The target is a polynucleotide kinase PNKP phosphatase domain-containing protein from Enterobacterales.

Target sequence: MQKAIIFDLDGTLANIESRRAYLTNNPKDWEGFFQGIIHDKPNQPVITLYKIIANDKDHKMIIVSGRPDKYKNESIAWLKKHGISYDFLYMRKHGDRRADYLIKREILNGIIAEGIEVTLTIDDRNSVVQMWREHGITCLQCADGDF

Starting antibody Fv (heavy chain H:, light chain L:, each numbered sequentially): VH: DVQLQESGPSLVKPSQTLSLTCSVTGDIETDHAWSWIRKFPGNRLEYMGFVNKEGSTDYNPSLKSRISITRDTSKNQYYLDLNSVTTEDTATYYCANLDGAYWGQGTLVTVSA VL: DIVLTQSPATLSVTPGNSVSLSCRASQSVYKNLHWYQQKSHESPRLLIKYTDELDSGIPSRFSGSGSGTDFTLSINSVETEDFGMYFCQQLLKFPRTFGGGTKLEIK

All structures and binding outcomes here are computed predictions, not experimental measurements.

## Step 1

H:Ala33 rests against target Glu114, and H:Asn52 grazes target Gln2 and Glu114. How do glycine in place of H:Ala33 and glutamine in place of H:Asn52 affect the bound state?

Result: It is predicted to be greatly destabilised, with no reliable pose. Losing alanine's methyl group may contribute.

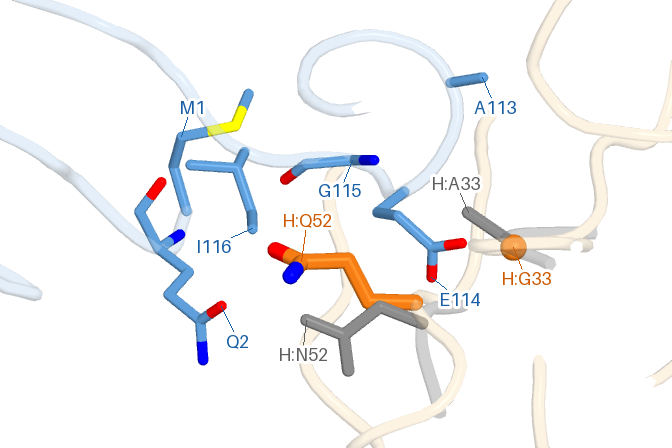
Replacements H:Gly33 and H:Gln52 (orange) overlaid on the earlier pose, with old side chains gray and target residues, including Gln2 and Glu114, blue. These views use one predicted model apiece and draw its polar contacts as dashes; the text follows the consensus of the predictions, so the two can differ.

## Step 2

H:Phe50 lies against target Met1 and Gly115, while H:Asn52 skims target Gln2 and Glu114. How do methionine in place of H:Phe50 and lysine in place of H:Asn52 alter the interaction?

Result: The modelled interaction is sharply diminished. No dependable pose emerges, but flexible methionine may substitute poorly for a flat ring.

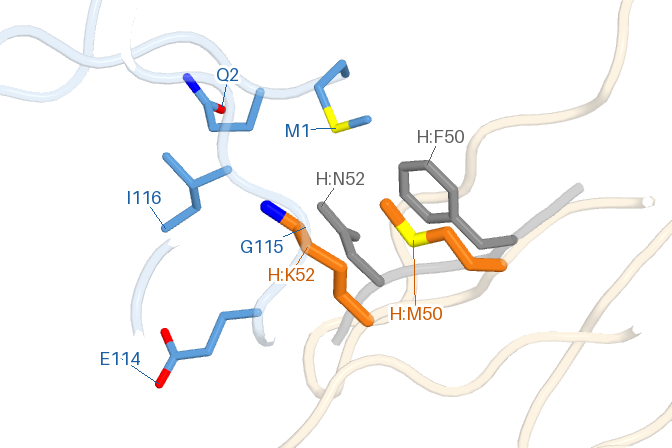
Replacements H:Met50 and H:Lys52, with target Met1, Glu114 and Gly115.

## Step 3

H:Thr30 has no steady contact, and L:Asn32 hydrogen-bonds to the backbone of target His135. What is expected from aspartate in place of H:Thr30 and tyrosine in place of L:Asn32?

Result: Predicted binding is severely impaired, so the starting design remains the running best. The pose is uncertain; bulky tyrosine plausibly cannot reproduce asparagine's bond.

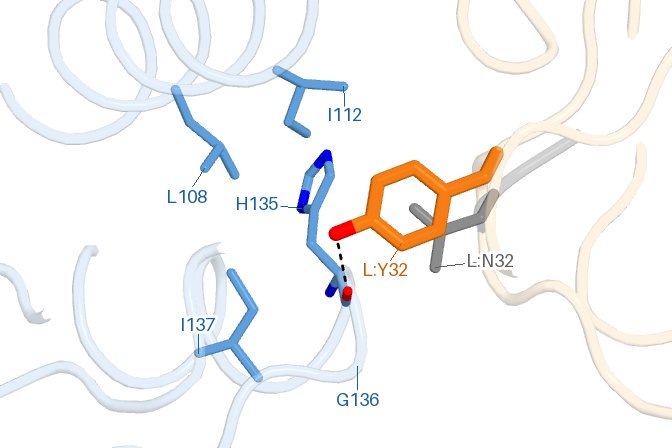
Replacement L:Tyr32, with target Ile112 and His135.

## Step 4

L:Glu53 packs against target Arg105, forms a salt bridge with it and hydrogen-bonds to target Asn109. Does glutamine in place of L:Glu53 reduce affinity?

Result: No, predicted affinity increases, and this becomes the running best. Glutamine keeps the packing and hydrogen bond without the salt bridge. A neutral amide may cost less to withdraw from water.

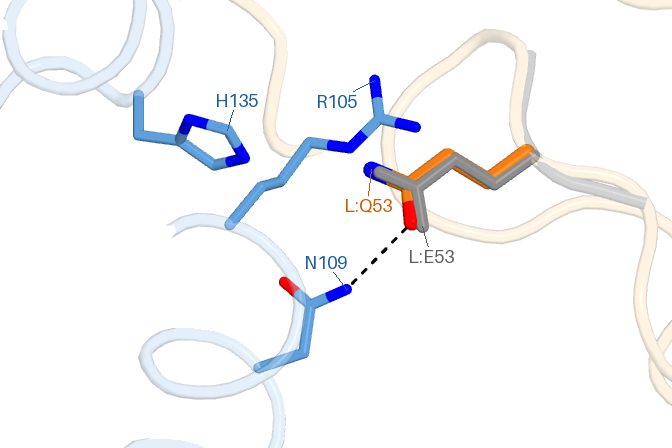
Replacement L:Gln53, with target Arg105 and Asn109.

## Step 5

H:Asp31 grazes target Glu114, while H:Ser56 and L:Phe94 lack steady contacts. Is binding raised, lowered or preserved by asparagine in place of H:Asp31, valine in place of H:Ser56 and tyrosine in place of L:Phe94?

Result: Predicted binding is raised, and all three carry forward. H:Asn31 packs against and hydrogen-bonds to target Glu114, whose backbone gains a bond from H:Asn52. H:Val56 meets target Gln2, and L:Tyr94 meets target Met1. Relieving repulsion between acids may help, though no replacement is tested alone.

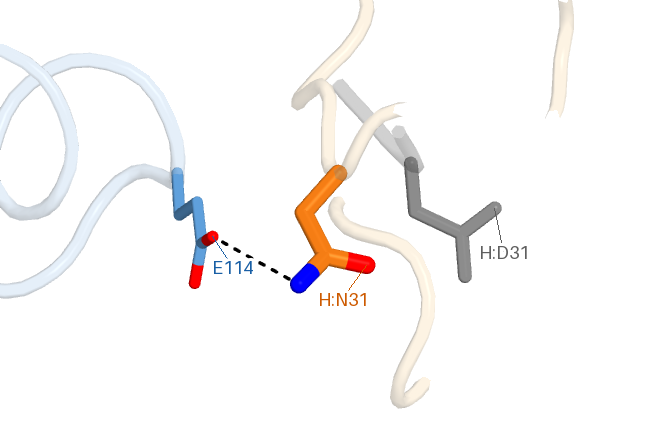
Replacement H:Asn31, with target Glu114.

## Step 6

H:Ala33 touches target Glu114 and now shares a backbone hydrogen bond with target Ala113. How does isoleucine in place of H:Ala33 affect the bound state?

Result: The computed bound state is strongly destabilised. Isoleucine still touches target Glu114, but the backbone bond disappears, as does H:Asn52's bond. The branched side chain probably crowds this close approach.

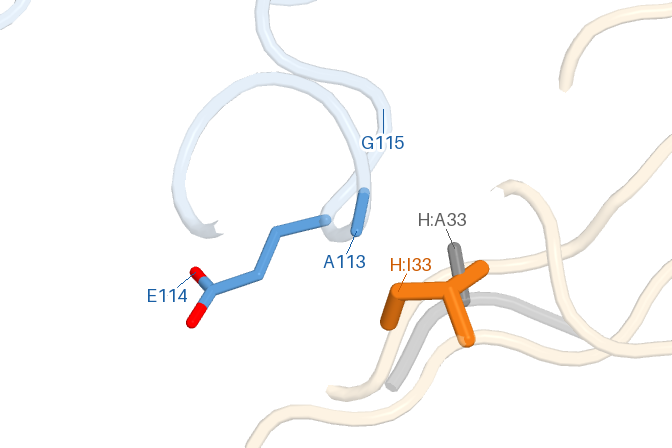
Replacement H:Ile33, with target Ala113 and Glu114.

## Step 7

H:Phe50 contacts target Met1 and Gly115, and H:Leu98 brushes target Ile112 through Gly115. How do tryptophan in place of H:Phe50 and phenylalanine in place of H:Leu98 alter the interaction?

Result: The predicted interaction is greatly diminished. H:Phe98 packs against target Ile112 and Ala113, but the pose shifts and tryptophan makes only glancing contact. Despite gains elsewhere, H:Asn31, H:Ala33 and H:Asn52 lose contacts with target Glu114, suggesting that the added bulk displaces them.

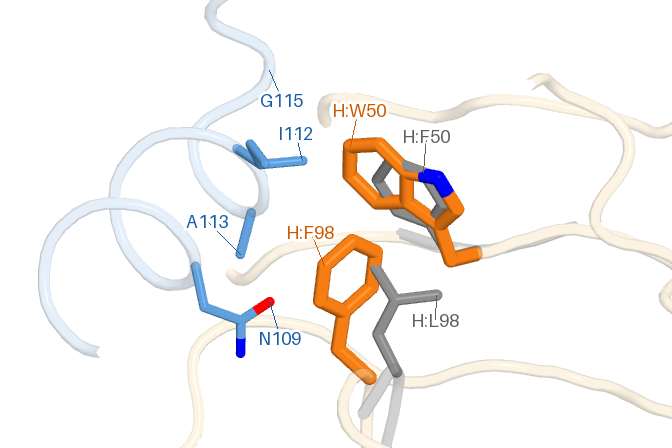
Replacements H:Trp50 and H:Phe98, with target Ile112 and Ala113 and the old binder overlaid on the new pose.

## Step 8

H:Ala33 bonds to target Ala113 and touches target Glu114; L:Lys31 packs against target Glu134, their backbones hydrogen-bonded. What is expected from glutamine in place of H:Ala33 and arginine in place of L:Lys31?

Result: Expected binding falls far below the running best. Arginine preserves lysine's contacts. Glutamine hydrogen-bonds to target Glu114, but the bond to target Ala113, H:Asn31's packing and H:Asn52's bond vanish, again suggesting crowding.

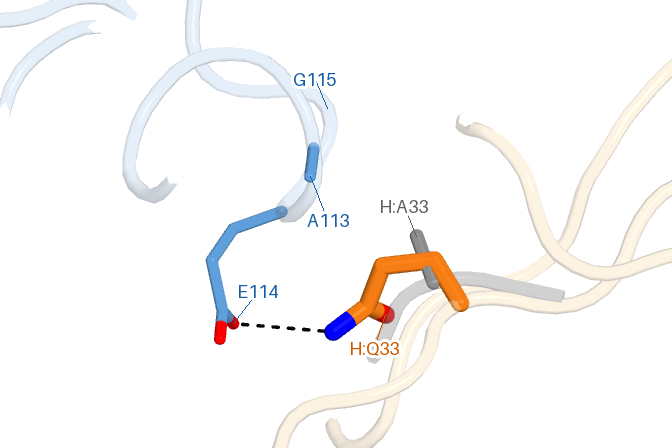
Replacement H:Gln33, with target Ala113 and Glu114.

## Step 9

H:Glu54 hydrogen-bonds to target Gln2. Does aspartate in place of H:Glu54 reduce affinity?

Result: No, predicted affinity seems about steady, and the running best stays. The shorter acid hardly reaches target Gln2, so that bond probably contributes little.

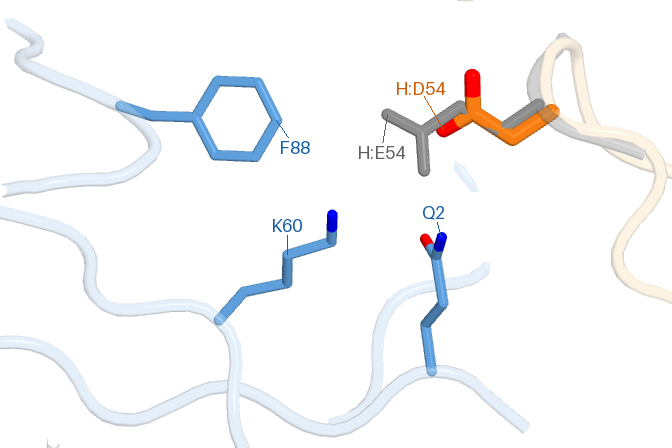
Replacement H:Asp54, with target Gln2, Lys60 and Phe88.

## Step 10

H:Asp58 touches target Met1, L:Tyr50 spans target Asn109, Ile112 and His135, and L:Gln53 meets target Arg105. Is binding raised, lowered or preserved by tryptophan in place of H:Asp58, leucine in place of L:Tyr50 and serine in place of L:Gln53?

Result: Modelled binding is lowered substantially. Tryptophan and serine find no steady partner, leucine misses target Ile112, and H:Asn52 loses its bond. These losses apparently outweigh a new salt bridge between L:Asp52 and target Arg105.

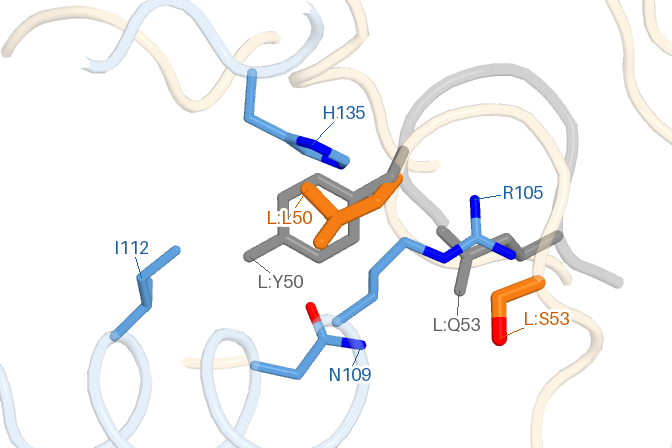
Replacements L:Leu50 and L:Ser53, with target Arg105, Asn109, Ile112 and His135.

## Step 11

H:Leu98 skims target Ile112 through Gly115, and H:Asp99 rests on target Ala113. How does tyrosine in place of each affect the bound state?

Result: It is predicted to be severely destabilised, leaving no trustworthy pose. Two large rings may overfill this space.

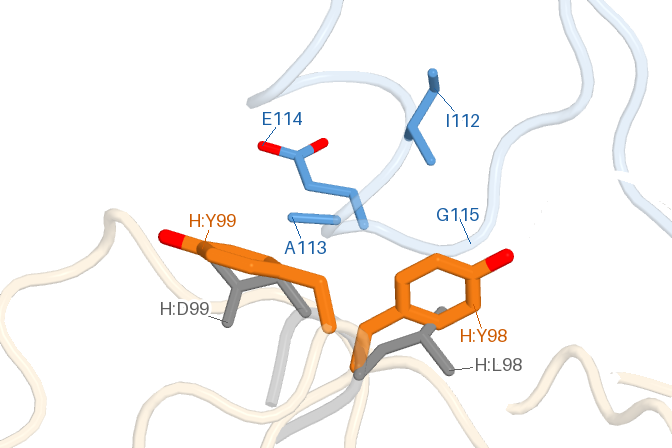
Replacements H:Tyr98 and H:Tyr99 overlaid on the earlier pose, with target Ile112 through Gly115.

## Step 12

H:Leu98 lightly touches target Ile112 through Gly115. How does arginine in place of H:Leu98 alter the interaction?

Result: The computed interaction is drastically diminished, with no convincing pose. A long, charged side chain probably fits poorly beside nonpolar target Ile112 and Ala113.

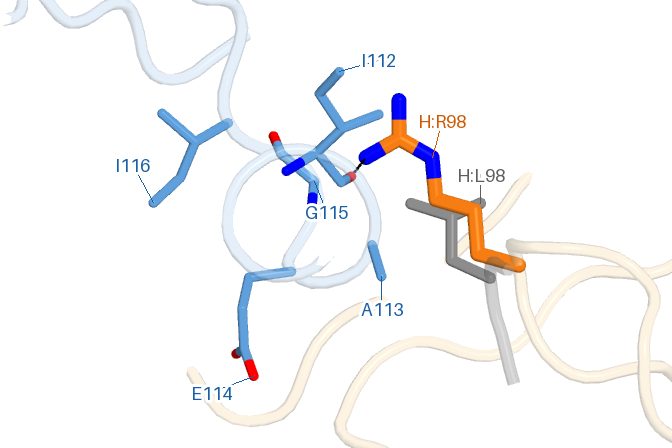
Replacement H:Arg98, with target Ile112 through Ile116.

## Step 13

H:Asn31 bonds to target Glu114, H:Phe50 contacts target Met1 and Gly115, and L:Tyr30 covers target His135 and Gly136. What is expected from lysine in place of H:Asn31, tyrosine in place of H:Phe50 and aspartate in place of L:Tyr30?

Result: Predicted binding is greatly impaired. Without a reliable pose, contacts cannot show which replacement is responsible.

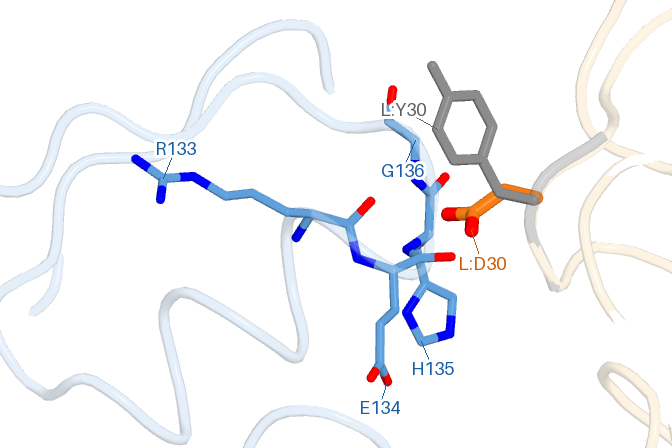
Replacement L:Asp30 overlaid on the earlier pose, with target Arg133 through Gly136.

## Step 14

H:Ala33 engages target Ala113 and Glu114, while L:Tyr50 lies across target Asn109, Ile112 and His135. Do glycine in place of H:Ala33 and phenylalanine in place of L:Tyr50 reduce affinity?

Result: Yes, predicted affinity drops steeply. Glycine makes no steady contact, and phenylalanine misses target His135. H:His32 and H:Leu98 gain contacts with target Glu114, but H:Asn31, H:Phe50 and H:Asp99 lose packing. Glycine may loosen the loop, although the missing hydroxyl could also matter.

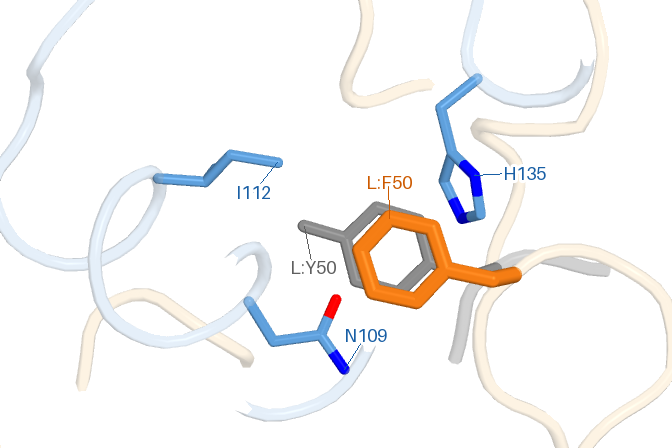
Replacement L:Phe50, with target Asn109, Ile112 and His135.

## Step 15

L:Lys31 holds target Glu134 through packing and a backbone hydrogen bond; L:Leu91 has no steady contact. Is binding raised, lowered or preserved by leucine in place of L:Lys31 and isoleucine in place of L:Leu91?

Result: Predicted binding is raised, and both are kept. L:Leu31 retains lysine's contacts, suggesting that the charge is dispensable. L:Ile91 grazes target Ile112, and L:Tyr30 now also reaches target Glu134. Either replacement might improve the fit.

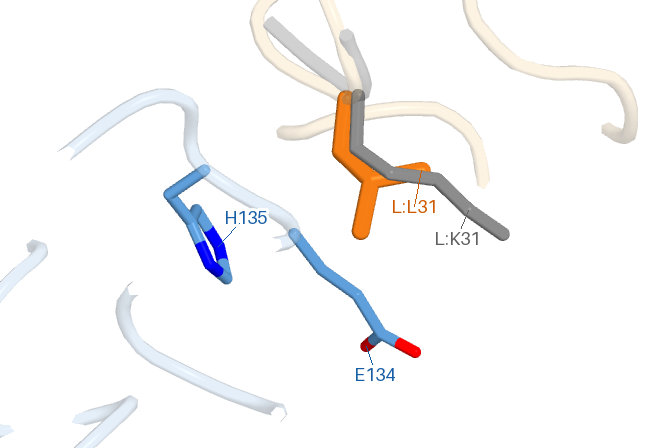
Replacement L:Leu31, with target Glu134 and His135.

## What the target wants

The overall best combines steps 4, 5 and 15 and is predicted to bind far better than the start, with a confidently modelled interface.

Final sequence: VH: DVQLQESGPSLVKPSQTLSLTCSVTGDIETNHAWSWIRKFPGNRLEYMGFVNKEGVTDYNPSLKSRISITRDTSKNQYYLDLNSVTTEDTATYYCANLDGAYWGQGTLVTVSA VL: DIVLTQSPATLSVTPGNSVSLSCRASQSVYLNLHWYQQKSHESPRLLIKYTDQLDSGIPSRFSGSGSGTDFTLSINSVETEDFGMYFCQQILKYPRTFGGGTKLEIK

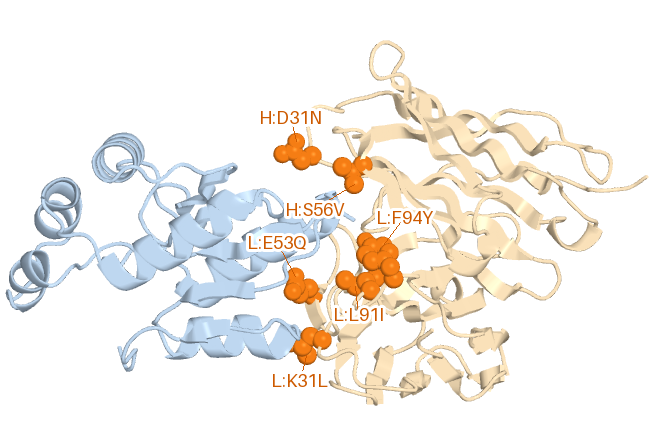
The final complex, with the target pale blue, the binder pale orange and changed side chains as orange spheres.

Around target Ala113 and Glu114, the predictions favor a close fit: small H:Ala33, moderately sized, nonpolar H:Leu98, packing from H:Asp99, and the neutral amides H:Asn31 and H:Asn52. At target Met1, they favor aromatic H:Phe50 and L:Tyr94, supported by H:Val56 and H:Asp58.

Along target Glu134 through Gly136, the favored design uses the ring of L:Tyr30 and bonds to the target backbone from L:Leu31 and L:Asn32. Aromatic L:Tyr50 spans target Asn109, Ile112 and His135, and neutral L:Gln53 is preferred to an acid beside target Arg105.

The predictions argue against enlarging H:Ala33 or putting arginine in place of H:Leu98. Combined replacements also caution, less specifically, against glycine in place of H:Ala33, larger rings at H:Leu98 and H:Asp99, and exchanging H:Phe50, L:Tyr30 or L:Tyr50.